The target is a thioredoxin-dependent peroxiredoxin from Chloroflexota.

Target sequence: MVLNLGDKAPDFNLKSTDGSNISLDSLKGNKTILYFYPKDDTPGCTIEACEFRDSNEELQKLNVTVLGVSPDDEESHQQFTNKFGLNFPLLADPGAELAKTYGAWGERERQGKIIVGILRTTFAIDENGYISNIWPKVSPEGHAKEIIDWVKEN

Starting nanobody (VHH), numbered sequentially along the chain: QVQLVETGGGLVQPGGSLRLSCTASGFTFSDFAMRWVRQAPGKGLEWLSGINGYGDIPTYADSVKGRFTISRDNAKNTLYLQMNSLQPDDTAVYFCAAFGIIRSPERGLPSLTNYWGQGTQVTVSS

All structures and outcomes here are computed predictions, with nothing measured in the laboratory.

## Variant 1: P110N

Introducing P110N gives a decline in predicted binding. In the binder's CDR3, P110 rests against target T81, N87 and F88. Asparagine adds hydrogen bonds to the target backbone at L86 and F88 but leaves T81, and binder S111 stops packing against target D18. The new bonds apparently do not repay the loss of proline's packing or rigidity. The starting design remains the parent sequence.

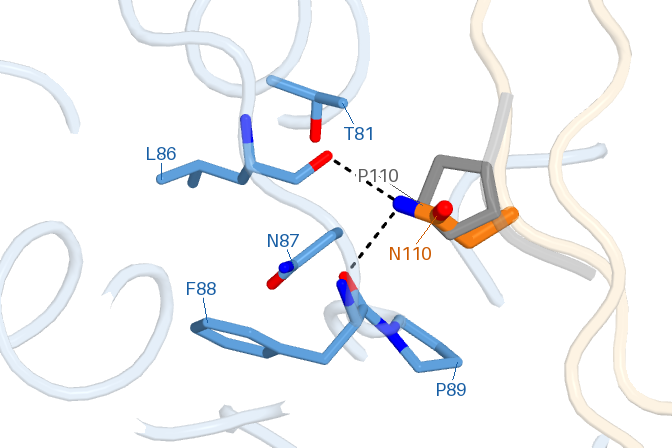
P110N beside target T81, L86, N87 and F88, with the old side chain gray, the new one orange and target residues blue. Dashes in these pictures mark polar contacts in a single prediction; the text follows the consensus of the predictions, so the two can differ.

## Variant 2: F99Y and P110S

The short version for F99Y with P110S: much worse predicted binding. In CDR3, Y99 keeps contact with target L27 and N30 and hydrogen-bonds to T65 where phenylalanine packs. S110 bonds to the target backbone at N87 and F88 but leaves T81, while binder R103 loses its bond to target L86. Both swaps put hydroxyls at packing sites, which may be costly, though their effects cannot be separated. Neither is kept.

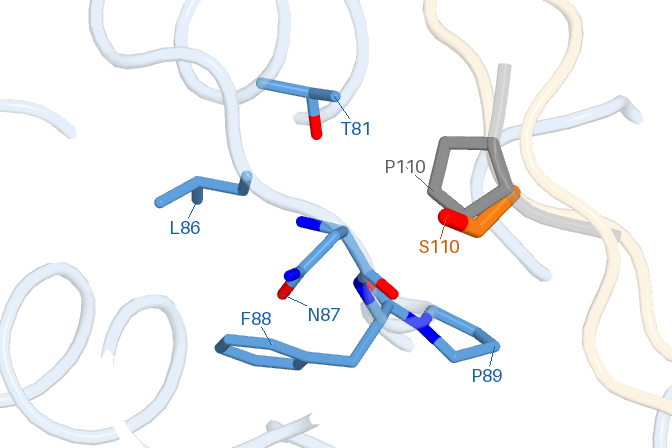
P110S with target T81, L86, N87, F88 and P89.

## Variant 3: I57L and F99L

With I57L and F99L, the binder is predicted to bind more strongly than the parent sequence. In CDR2, L57 lies against target L62, as isoleucine does. L99 keeps target N30 but gives up L27 and T65. These contacts do not explain the gain, and neither swap can be credited alone. Both are carried forward.

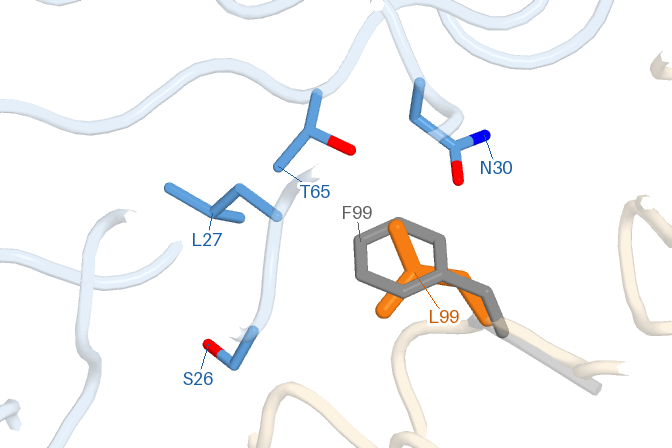
F99L with target S26, L27, N30 and T65.

## Variant 4: N52E and L99S

Incorporating N52E and L99S is expected to reduce affinity sharply. In CDR2, N52 hydrogen-bonds to the backbone of target K61, whereas glutamate, whose charged side chain cannot donate such a bond, only leans on that residue. S99 trades packing on target N30 for a hydrogen bond. Binder Y54, L57 and R103 also lose their packing against target K61, L62 and N87, respectively, suggesting a wider loosening centered on CDR2. The pair is discarded.

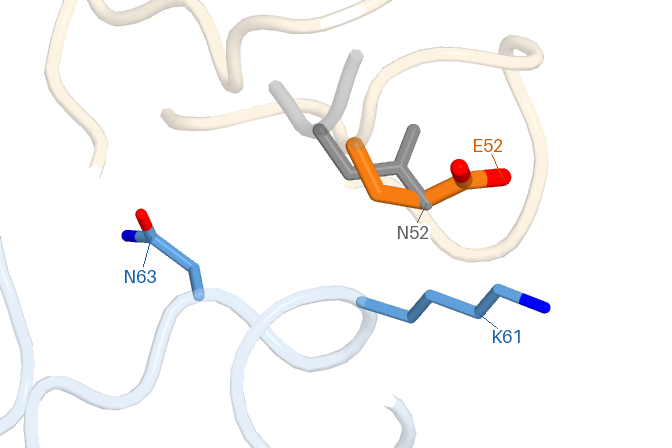
N52E with target K61 and N63.

## Variant 5: L99Y

Introduce L99Y and the result is a decline in modelled binding. Tyrosine keeps target N30 and reaches L27, and binder R107 gains a hydrogen bond to the backbone of target D18. Added contact therefore does not guarantee improvement. A bulky, polar-tipped ring may fit here less comfortably than leucine, which stays.

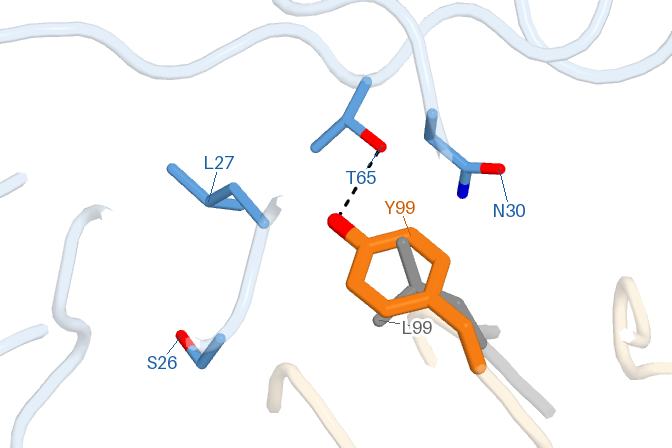
L99Y with target S26, L27, N30 and T65.

## Variant 6: L57Y

For L57Y, the prediction in brief is better binding. Tyrosine preserves the packing against target L62, and its backbone now hydrogen-bonds to target N63. Binder N52 also settles against target K61. The larger ring plausibly seats CDR2 better at the end of this target helix. Y57 joins the parent sequence.

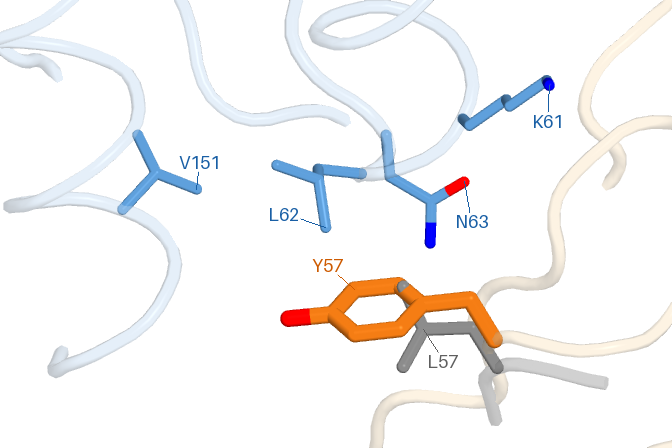
L57Y with target K61, L62, N63 and V151.

## Variant 7: A33R and G53K

Evaluated together, A33R and G53K give stronger computed binding than the parent sequence. In CDR1, A33 only grazes the target, whereas arginine hydrogen-bonds to target N30, T65 and the V64 backbone and packs along N63 and V64. In CDR2, lysine replaces a glycine with no lasting contact and forms a salt bridge with target E57.

Binder Y54 gains a hydrogen bond to the same glutamate, and binder R35 and L45 meet target N30 and K28, respectively. Both long side chains reach polar partners, so either could account for the gain. Both are carried forward.

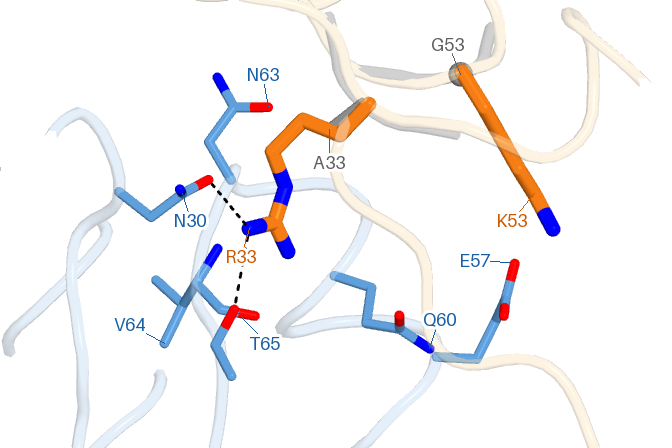
A33R and G53K with target N30, E57, N63, V64 and T65.

## Variant 8: R103Y and P110Y

Incorporating R103Y and P110Y is predicted to leave affinity about the same. In CDR3, Y103 loses arginine's hydrogen bond to the backbone of target L86, and Y110 retains only target N87 among proline's partners. Binder S111 no longer packs against target D18, but binder R107 forms a salt bridge there and I101 meets target Q60. These gains may offset the losses. The parent sequence is unchanged.

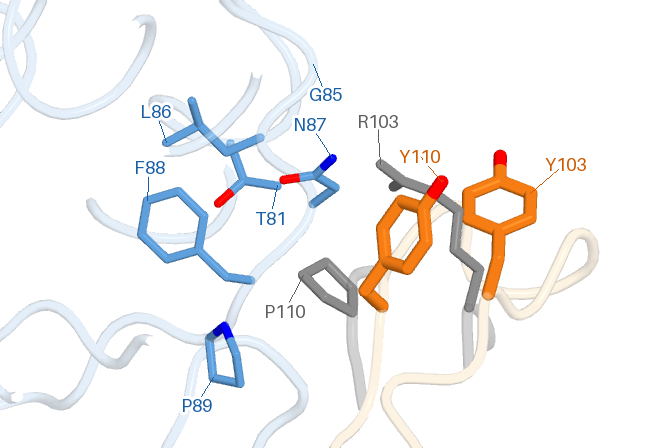
R103Y and P110Y with target T81, L86, N87 and F88.

## Variant 9: R33Q and S111R

Introducing R33Q and S111R brings no clear shift in predicted binding. Q33 touches target N63 but lacks arginine's hydrogen bonds. In CDR3, R111 replaces serine's hydrogen bond to target D18 with a salt bridge. Either the new charge pair compensates, or the bonds of binder R33 matter less than they appear to. Neither swap is retained.

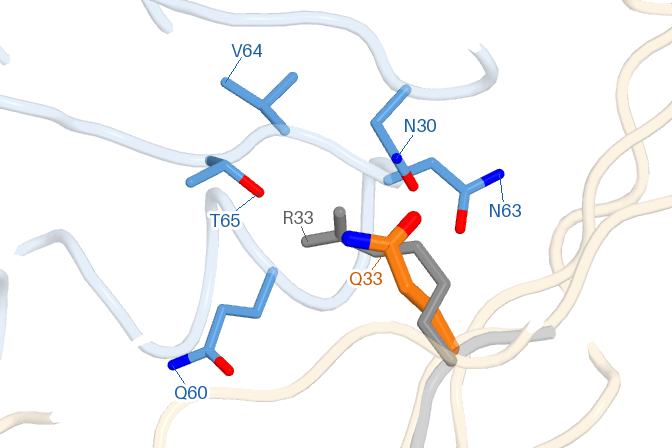
R33Q with target N30, Q60, N63, V64 and T65.

## Variant 10: R33Y and Y54F

The short version for R33Y with Y54F: little change in expected binding. Y33 lies against target N30 and N63 and hydrogen-bonds to the G29 backbone. In CDR2, F54 keeps its packing on target K61 but, lacking the hydroxyl, loses the bond to target E57. That hydroxyl seems dispensable in this setting. The parent sequence stands.

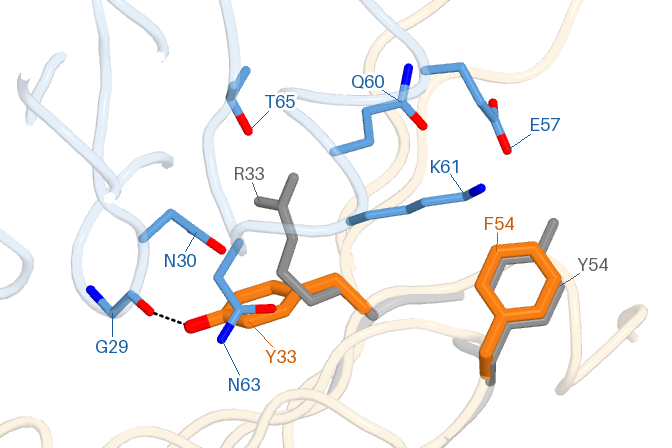
R33Y and Y54F with target G29, N30, E57, K61 and N63.

## Variant 11: R33S and T113L

With R33S and T113L, the binder is modelled to bind about as strongly as the parent sequence. S33 merely brushes target N30 and N63, and CDR3 position 113 has no persistent target contact before or after. Arginine's network thus disappears with no visible replacement or clear cost. This suggests, without isolating it, that G53K contributes more than A33R in variant 7. R33S and T113L are set aside.

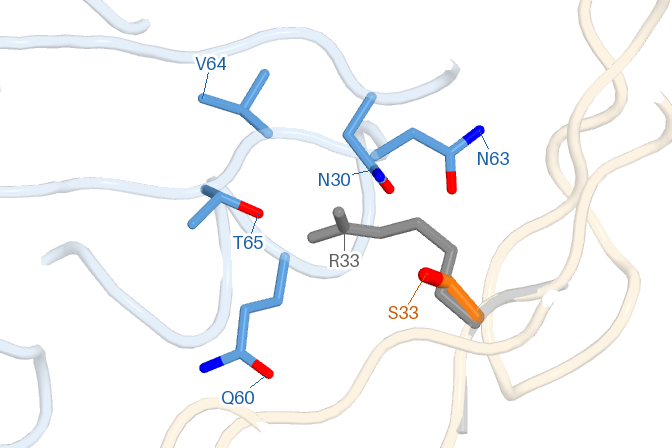
R33S with target N30, Q60, N63, V64 and T65.

## Variant 12: R33A and Y57V

Incorporating R33A and Y57V is predicted to reduce affinity. A33 scarcely reaches target N63. V57 loses both the packing on target L62 and the backbone hydrogen bond to N63, and only skims K61. Because binder position 33 tolerates a small residue in variant 11, the missing tyrosine is the likelier cause. Neither swap is kept.

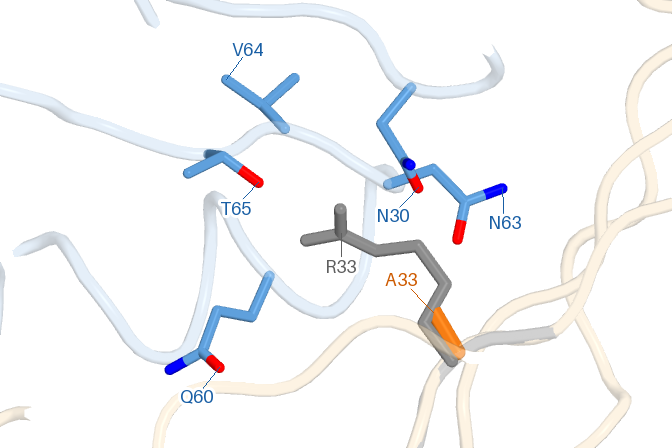
R33A with target N30, Q60, N63, V64 and T65.

## Variant 13: I101L and L112I

Introduce I101L and L112I, both in CDR3, and computed binding stays about level. L101 turns glancing contacts with target Q60 and P89 into steady packing. I112 keeps target I22 and exchanges L27 for P89. Each swap preserves size and hydrophobicity, which probably explains the tolerance. The parent sequence is retained.

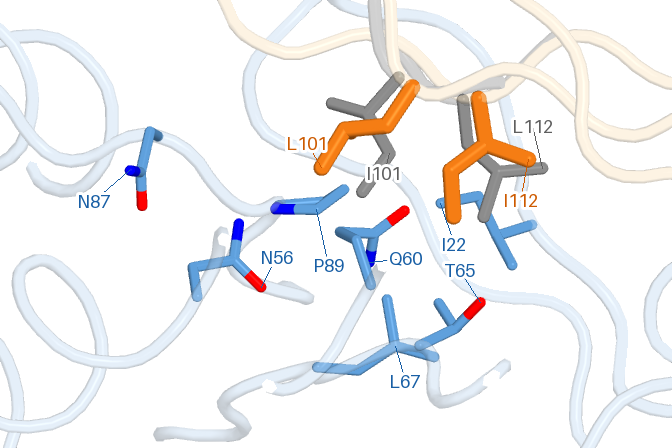
I101L and L112I with target I22, Q60, N87 and P89.

## Variant 14: Y57I

For Y57I, the prediction in brief is worse binding. Isoleucine keeps the backbone hydrogen bond to target N63 but does not pack against L62, although it does so in the starting design. Binder L45 also leaves target K28, a loss shared with several neutral variants and so an unlikely cause. Tyrosine's advantage appears to lie in how its ring fits against target L62, and Y57 stays.

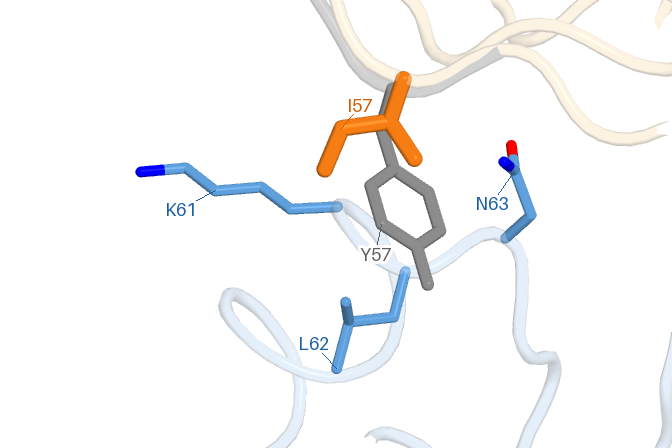
Y57I with target K61, L62 and N63.

## Variant 15: Y54F and R103N

Evaluated together, Y54F and R103N give about the same predicted binding as the parent sequence. F54 again keeps target K61 and loses the hydrogen bond to E57. N103 gives up the bond to the backbone of target L86 and finds no stable partner. Alongside variants 8 and 10, this suggests that neither bond is essential. The swaps are not adopted.

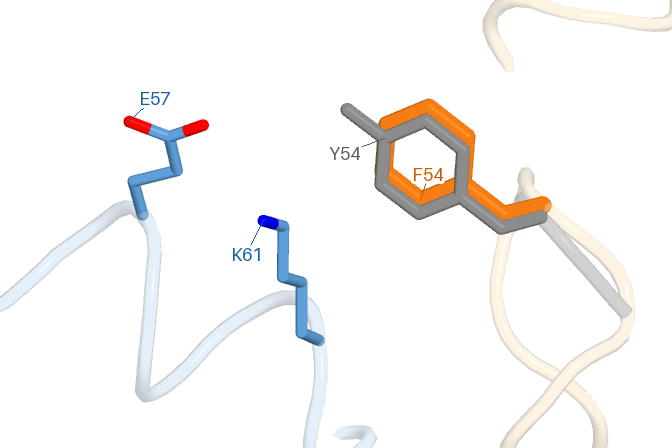
Y54F with target E57 and K61.

## Final design

The best design is variant 7, which differs from the start by A33R, G53K, I57Y and F99L. Its predicted binding is far better than that of the starting nanobody, and its interface is modelled with confidence.

Final sequence: QVQLVETGGGLVQPGGSLRLSCTASGFTFSDFRMRWVRQAPGKGLEWLSGINKYGDYPTYADSVKGRFTISRDNAKNTLYLQMNSLQPDDTAVYFCAALGIIRSPERGLPSLTNYWGQGTQVTVSS

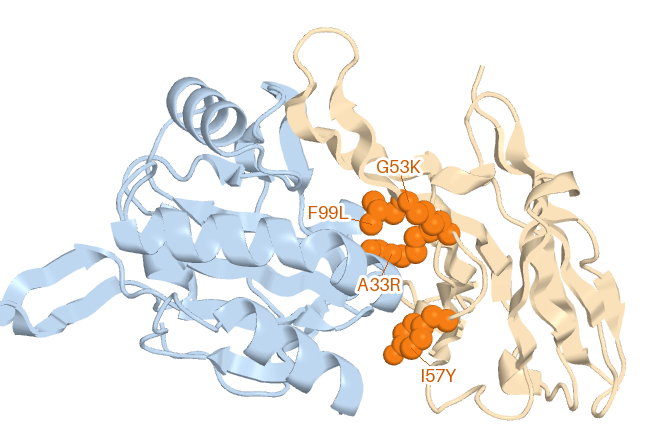
The final complex, with the target pale blue, the binder pale orange and side chains that differ from the start as orange spheres.

## What the target wants from a binder

The predictions favor a CDR2 seated against the target stretch from E57 to N63. The clearest preference is for tyrosine at binder position 57, against target L62, where single swaps place it above leucine and isoleucine. Paired swaps also support, less firmly, a positive charge at binder 53 facing target E57 and asparagine at 52 bonding to the backbone of target K61. Either tyrosine or phenylalanine serves at binder 54.

In CDR3, the predictions favor leucine at 99, beside target N30, and proline at 110, against target T81, N87 and F88, although tyrosine at 110 is tolerated alongside R103Y. Binder positions 33, 101, 103, 111, 112 and 113 each accept replacements in paired swaps. Binder R35 and W47 bond to the target backbone at K28 and G29 in both the starting and final designs, but their importance is untested.

The swaps to avoid, on these predictions, are aliphatic replacements for binder Y57, tyrosine at 99 and asparagine at 110. Serine at 99 or 110 and glutamate at 52 are also suspect, though each appears only in a pair. At positions 99 and 110, every variant that trades packing for hydrogen bonds is predicted to bind worse.